User: The target is an acyl carrier protein from Pseudomonadota.

Target sequence: MSAPLGAQEERAWLDAPGVRGMMSRLLVENFDVEPHSLYSQARLDEDLCLDSLELVDFGMMLESQSGIELDVRVLNLAITLGDLADLVEAAQEMHKGGR

Starting antibody Fv, numbered sequentially along each chain (H: heavy, L: light; target residues take no prefix): VH: EVQLVQSGGDLVQPGGSLRLSCAVSGFEKRMRSMTWVRQAPGRGLEWVSLIYRAGRSKYADSVKGRFTISRDNSKNTLYLQMNSLRVEDTAVYYCARFGYSLRNNILKNYWGQGTLVTVSS VL: DIQMTQSPSALSASVGDRVTITCQASQDIYSLLNWYQQKPGKAPKLLIYDASKLHTGVPSRFSGGGSGTDFTFTISSLQPEDIATYYCHQFYRSPFTFGQGTKVELK

The two are predicted to dock like this:
Amino acid sequence: MSAPLGAQEERAWLDAPGVRGMMSRLLVENFDVEPHSLYSQARLDEDLCLDSLELVDFGMMLESQSGIELDVRVLNLAITLGDLADLVEAAQEMHKGGR
Amino acid sequence: EVQLVQSGGDLVQPGGSLRLSCAVSGFEKRMRSMTWVRQAPGRGLEWVSLIYRAGRSKYADSVKGRFTISRDNSKNTLYLQMNSLRVEDTAVYYCARFGYSLRNNILKNYWGQGTLVTVSS
Amino acid sequence: DIQMTQSPSALSASVGDRVTITCQASQDIYSLLNWYQQKPGKAPKLLIYDASKLHTGVPSRFSGGGSGTDFTFTISSLQPEDIATYYCHQFYRSPFTFGQGTKVELK
């Protein structure tokens, strides 16, 4: 495991298909997140600088774009960007029936 | 220590305009989500508006189209532009910062000292 | 809009009494609720955040509980300095509404 350098991963996150790319673009475009902060180990509070109001708003915007229901308690479990993406992907899988 | 220092309160006539300021002082590198809350004399607290770090904003229905929240990050200052003022806008206006870190729960919730806006003929 | 219904609107109690204030949200707000104390002429002061967590420096006689739609705020043993108006406030969804307040007075 090497220490992540934000710039090395940012293009992979921004160009990723599915929810990971959607999340990355939303964070940069609507939450003033610096693109170089987009890496799996980035902490939501310290590296992305999201506060509690921003994280809840992000969850609502992501629900609107993805069509899945997100439980705020699930979002509160995430520590890193990677954690958040994993939790949203798991919620998407629970949203069975082809969507 | 972070301090929120407010200015701009005044007596104005109905239909008038006023701009409130809230300067964030102390060791704050980046303004986070900021809000305005008001309290009419003898009444409870009423949320007025919020602006996120990225500049998106939200408003109570009672002020939509008349009030504009804004921020100047170079001056670390929050503003509330109030137009088409009505008697029922008379209140003490507070700026506040409600955000906290969800992970470590270190709370950075601060309130300004309040500034009185009186709308009267 | 999420309505926050706070009860009671006023109460009188003696020093040492247990005081309980309730707050009911019109829809699920999870734990996204704060409790504030306000004394006359002063800005509100945060006591409890995230429904149940005690803010730094707040005496342990203050506590909060609940989740979803039903929340409580308790002063285990009322002190003279606790005379104030108390507000709940949800920050889940705009408009970020307050309860109407509970005025606590000494008997």

Model: All structures and binding effects here are predicted by computation, not measured in a laboratory.

User: H:R53 in CDR-H2 forms a salt bridge with E54 and hydrogen-bonds to the backbone of F31, L48 and C49, while H:L102 in CDR-H3 grazes L55 and N76. Does H:R53->A + H:L102->F improve recognition?

Model: No; predicted recognition is about the same, so the starting design remains the reference. Alanine gives up those bonds, while phenylalanine rests against S52, L55 and N76, and H:R32 picks up E54. These gains may offset the loss.

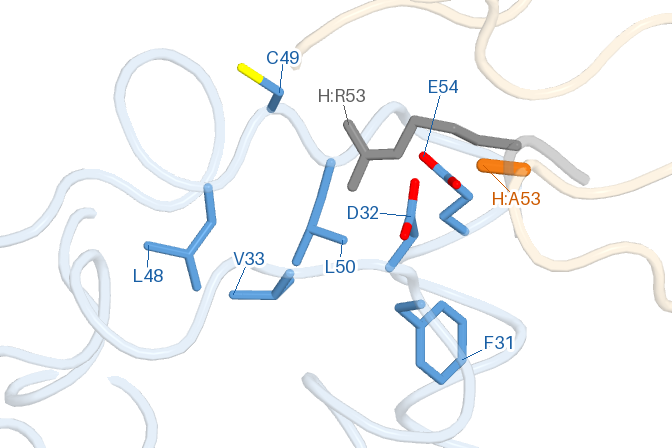
H:R53->A near F31, C49 and E54, with the old side chain gray, the new one orange and target residues blue. These views use one predicted model apiece and draw its polar contacts as dashes; some don't hold up in repeat predictions, and the text doesn't count them.

User: H:S33 in CDR-H1 hydrogen-bonds to D51 and touches L53. Is the effect of H:S33->L + H:R53->M on affinity positive, negative or null?

Model: Strongly negative in the prediction, which yields no reliable binding pose. Both substitutions put hydrophobic groups where polar ones met acidic residues, a plausible cause, though their effects cannot be separated.

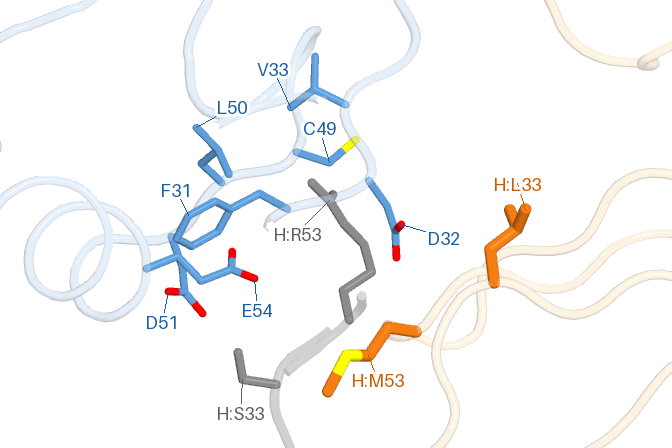
H:S33->L + H:R53->M near F31, D51 and E54.

User: Should H:S33->E alone, at that same D51 contact, go into the affinity-maturation round?

Model: No; it is predicted to undermine binding. Glutamate still touches L53, but loses the D51 hydrogen bonds and brings negative charge close to D51 and E54. A small, neutral hydroxyl probably suits this acidic spot better.

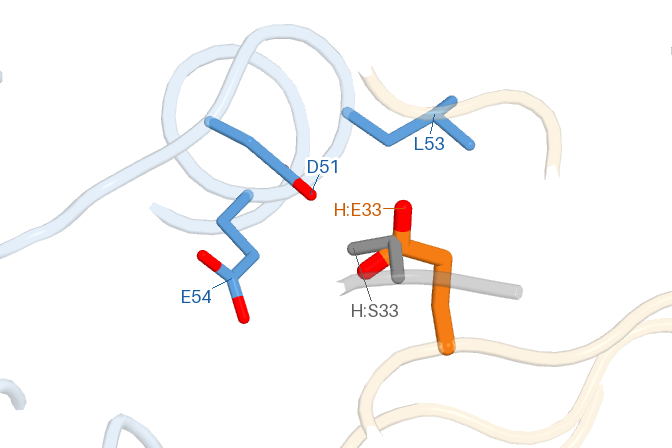
H:S33->E near D51, L53 and E54.

User: H:G99 in CDR-H3 skims D51, S52 and L53, and L:F96 in CDR-L3 has no consistent contact. Does H:G99->S + L:F96->E improve recognition?

Model: No, predicted recognition worsens. The serine makes no lasting contact, the glutamate only brushes L53, and neighboring H:Y100 loses its backbone hydrogen bonds to S52. The loop may need glycine's flexibility, or the new charge may sit poorly beside a leucine.

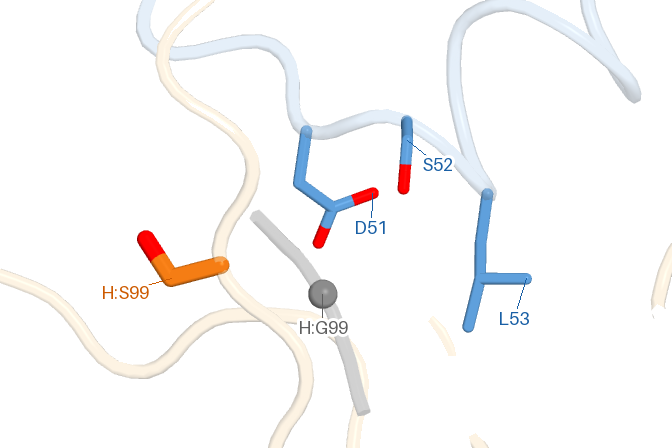
H:G99->S near D51, S52 and L53.

User: H:R103, also in CDR-H3, lies against D45. What effect does H:G99->K + H:R103->H have on affinity?

Model: A strongly negative one is predicted, with no dependable pose. Lysine may be too large for the glycine's place, and histidine gives up most of the positive charge beside D45. Either could be responsible.

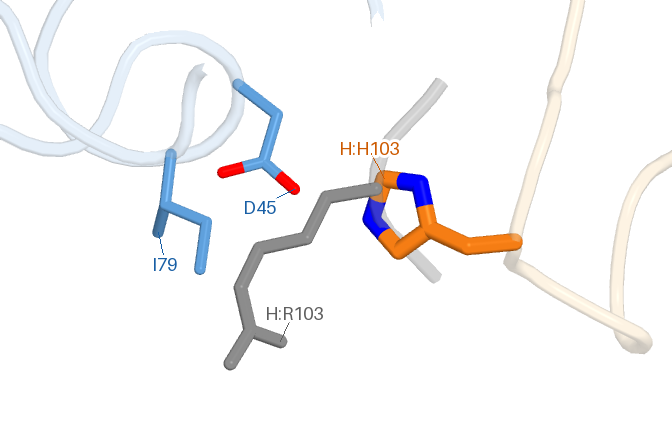
H:R103->H near D45 and I79, with the variant laid onto the reference pose.

User: L:S31 in CDR-L1 makes no stable contact, and L:F91 in CDR-L3 touches L53. Should L:S31->N + L:F91->L go into maturation?

Model: Yes; the pair is predicted to boost binding, and this variant becomes the reference. Asparagine reaches R73, while leucine keeps the hydrophobic contact with L53. Elsewhere, H:R32 pairs with D45, H:L102 meets L44, and H:R53 trades E54 for D32. Longer reach or a better fit at L53 could explain the gain, but neither substitution is tested alone.

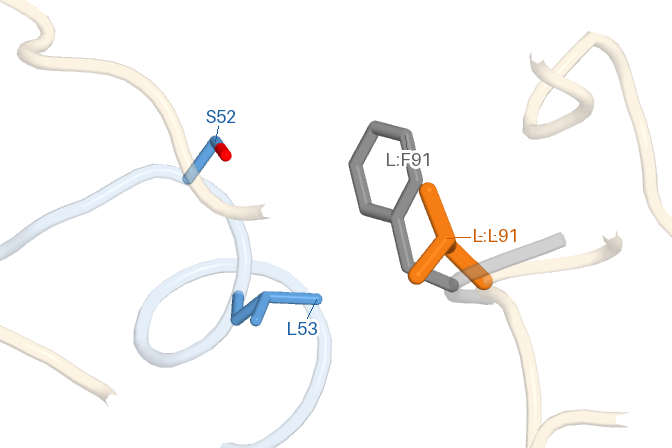
L:F91->L near S52 and L53.

User: H:R56 in CDR-H2 hydrogen-bonds to the N30 backbone, leans on F31 and forms a salt bridge with D57. Does H:R56->P improve recognition?

Model: No, modelled recognition worsens. Proline retains only a faint contact with N30. H:K58 and H:Y52 take up D57, but apparently cannot replace a long, charged side chain that links N30 and D57.

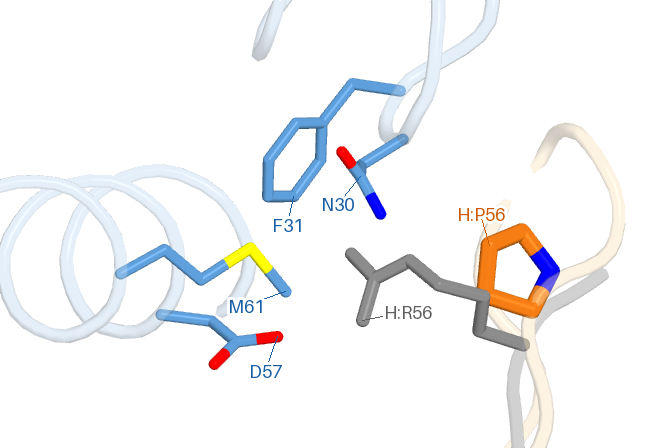
H:R56->P near N30, F31 and D57.

User: H:Y100 in CDR-H3 lies against S52 and hydrogen-bonds to it through its backbone. Is the effect of H:Y100->G positive, negative or null?

Model: Essentially null for predicted affinity, so the reference stands. Glycine keeps both backbone hydrogen bonds, suggesting that the main chain matters more here than the ring.

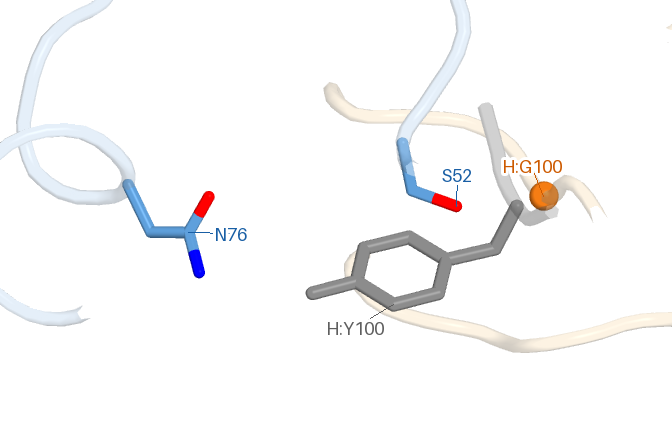
H:Y100->G near S52 and N76.

User: H:R30 in CDR-H1 only brushes C49 in the reference. Should H:R30->S + H:Y100->G go into maturation?

Model: Optional; predicted binding seems unaffected, and the pair is not kept. Serine has no regular target contact, and glycine again holds S52. The arginine probably contributes little in this pose.

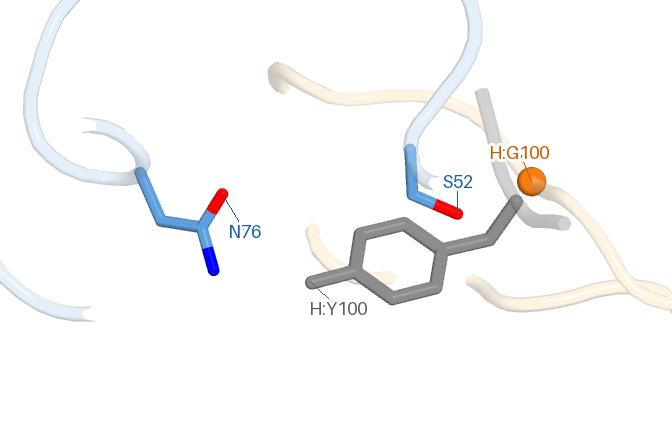
H:Y100->G near S52 and N76.

User: H:S101 in CDR-H3 hydrogen-bonds to D45, and H:R56 still spans N30, F31 and D57. Does H:R56->F + H:S101->K improve recognition?

Model: No, predicted recognition worsens sharply. Phenylalanine touches N30 and M61 but cannot form arginine's polar bonds. Lysine hardly reaches D45 or N76, and H:R32 loses its D45 salt bridge. Weakening two acidic contact sites at once may explain the drop; positive charge seems to help only when well placed.

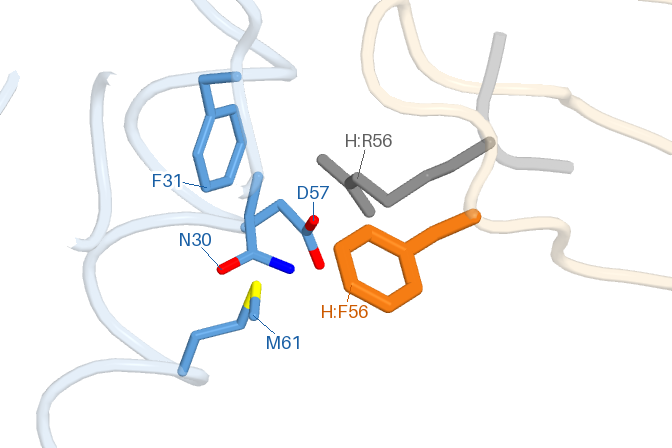
H:R56->F near N30, D57 and M61.

User: L:R93 in CDR-L3 makes marginal contact with M60. What is the effect of L:R93->I on affinity?

Model: Null, as far as the prediction shows. Isoleucine settles against M60, a reasonable hydrophobic match, but that contact seems to add too little to displace the reference.

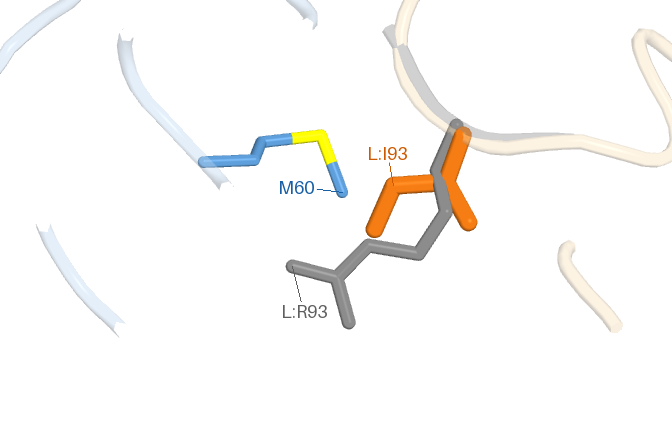
L:R93->I beside M60.

User: H:Y52 in CDR-H2 rests against L53, E54 and D57, and H:Y100 holds S52. Should H:Y52->N + H:Y100->F go into maturation?

Model: Optional; computed binding is about level, and the reference is unchanged. Asparagine hydrogen-bonds to E54 and the N30 backbone, while phenylalanine keeps one backbone bond to S52 and reaches V56. The new contacts may balance losses that include salt bridges to D32 and D45.

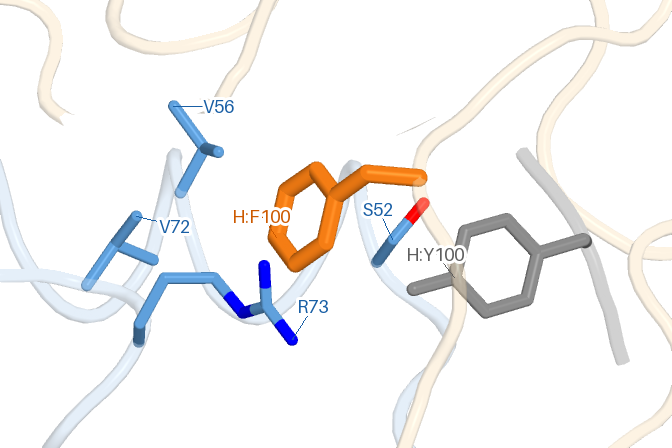
H:Y100->F near S52, V56 and V72, with the reference binder laid onto the new pose.

User: Does H:R56->W, replacing the arginine that meets N30, F31 and D57, improve recognition?

Model: No, predicted recognition declines. Tryptophan preserves the N30 backbone bond and touches F31, D57 and M61, but leaves the salt bridge to H:K58. Every replacement tried here removes the positive charge, which suggests that bulk and a hydrogen bond are not enough.

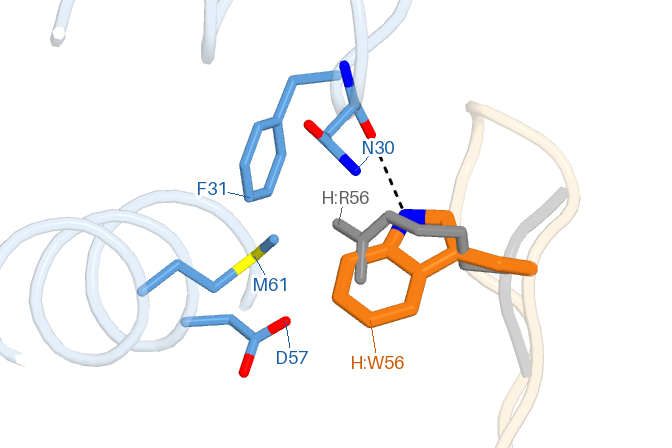
H:R56->W near N30, F31, D57 and M61.

User: H:N105 in CDR-H3 has no persistent contact with the target. Is the effect of H:N105->R positive, negative or null?

Model: Positive for predicted affinity, and this variant becomes the reference. Arginine hydrogen-bonds to the N76 side chain and the backbone of N76 and A78. Its length and multiple donors probably let it reach groups that asparagine cannot. H:R53 also shifts from D32 back to E54.

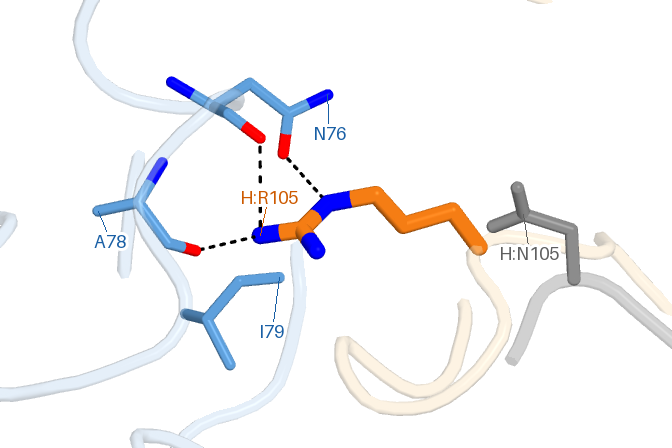
H:N105->R near N76, A78 and I79.

User: H:R53 now pairs with E54 and hydrogen-bonds to the backbone of F31 and C49. Should H:R53->L go into maturation?

Model: No; it is predicted to undermine binding severely. Leucine only skims C49 and E54, and both H:R32 and H:S101 lose their bonds to D45. A hydrophobic side chain probably leaves this polar site unsatisfied. Alanine was tolerated earlier, but it is smaller and came with H:L102->F in a different background.

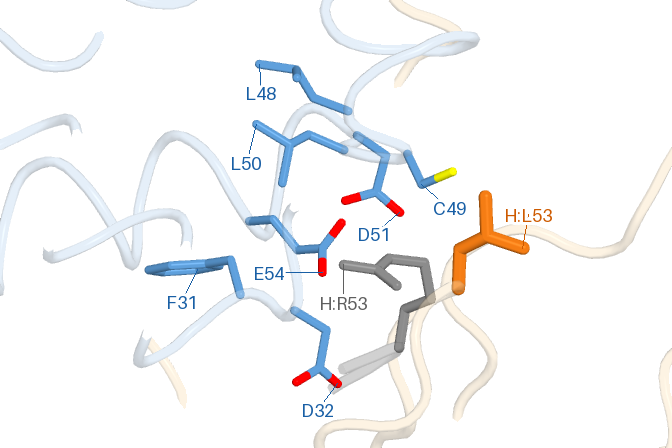
H:R53->L near F31, C49 and E54.

User: Next to that arginine, H:A54 touches F31 and bonds to E54 through its backbone. Does H:R53->M + H:A54->N improve recognition?

Model: No, predicted recognition is far worse. Methionine scarcely contacts E54, asparagine bonds to the N30 backbone instead of the old partners, and the same D45 bonds disappear. The resemblance to the leucine variant points toward position 53 of the heavy chain, though asparagine may contribute.

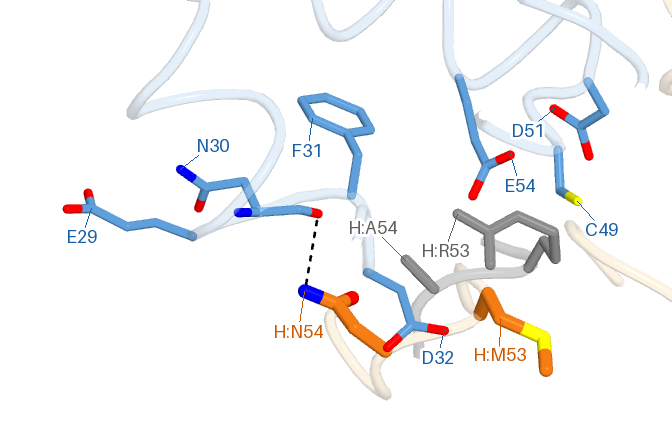
H:R53->M + H:A54->N near N30, F31, C49 and E54.

User: H:R32 in CDR-H1 forms a salt bridge with D45, and H:A54 meets F31 and E54. What effect does H:R32->Y + H:A54->S have on affinity?

Model: The predicted effect is null, so the reference stays. Tyrosine gives up D45 and lies against D51, while serine keeps alanine's contacts. Other residues still engage D45, which may make this salt bridge dispensable.

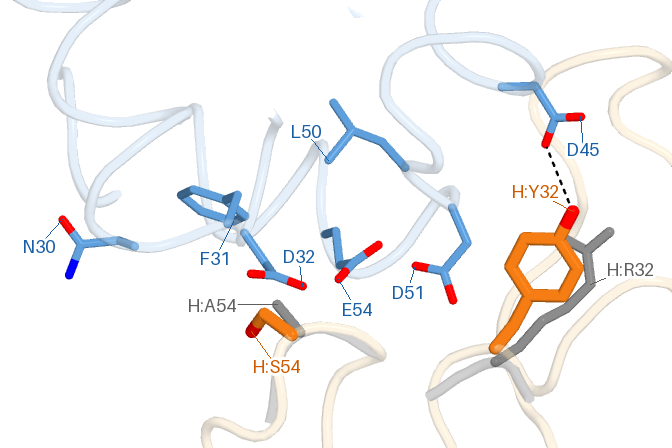
H:R32->Y + H:A54->S near F31, D45, D51 and E54.

User: Should H:A54->S alone, at the F31 and E54 contact, go into maturation?

Model: Optional; modelled binding seems unaffected, and it is not carried forward. Serine touches F31 and bonds to the N30 backbone, while H:R53 swaps E54 for D32. Either small residue appears to fit.

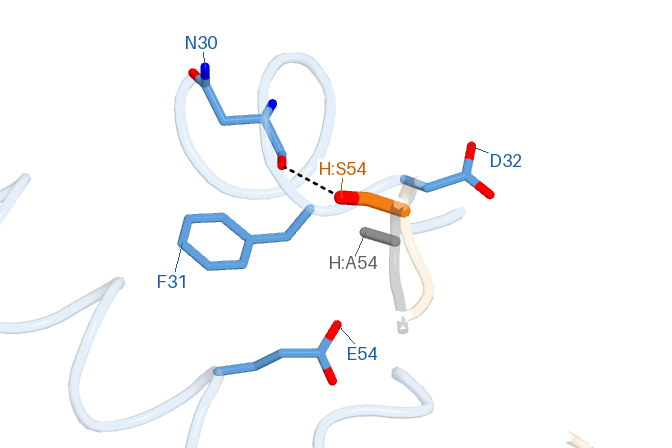
H:A54->S near N30, F31, D32 and E54.

User: Which design is best overall?

Model: The one carrying L:S31->N + L:F91->L + H:N105->R. Its predicted binding is far better than the starting design's, and its interface is modelled with confidence.

Final sequence: VH: EVQLVQSGGDLVQPGGSLRLSCAVSGFEKRMRSMTWVRQAPGRGLEWVSLIYRAGRSKYADSVKGRFTISRDNSKNTLYLQMNSLRVEDTAVYYCARFGYSLRNRILKNYWGQGTLVTVSS VL: DIQMTQSPSALSASVGDRVTITCQASQDIYNLLNWYQQKPGKAPKLLIYDASKLHTGVPSRFSGGGSGTDFTFTISSLQPEDIATYYCHQLYRSPFTFGQGTKVELK

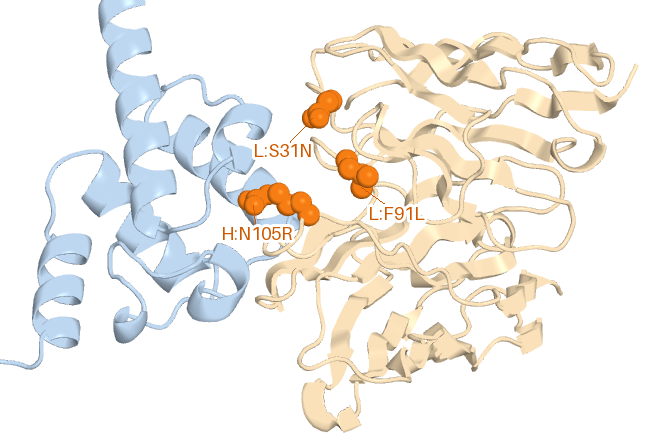
The whole final complex, with the target pale blue, the binder pale orange and side chains that differ from the start as orange spheres.

User: What does this target want from a binder?

Model: The predictions favor well-placed hydrogen-bond donors and positive charge across its acidic face. That means arginine at H:53 for E54 and the F31 and C49 backbone, at H:56 for D57 and N30, and at H:105 for N76 and A78. Small polar H:S33 suits D51, and the backbone at H:100 holds S52. H:G99, H:S101 and H:R103 look worth keeping, although each was changed only within a pair.

On the light chain, the favored design sets L:L91 against L53, L:L32 and L:Y92 against the hydrophobic patch of V56, M60 and V72, and L:N31 against R73. The side chains at H:30, H:32, H:52, H:100 and L:93 appear more forgiving, and H:54 accepts alanine or serine.

The predictions disfavor negative charge beside D51 and E54, leucine or methionine at H:53, and trading the charge at H:56 for proline or an aromatic ring.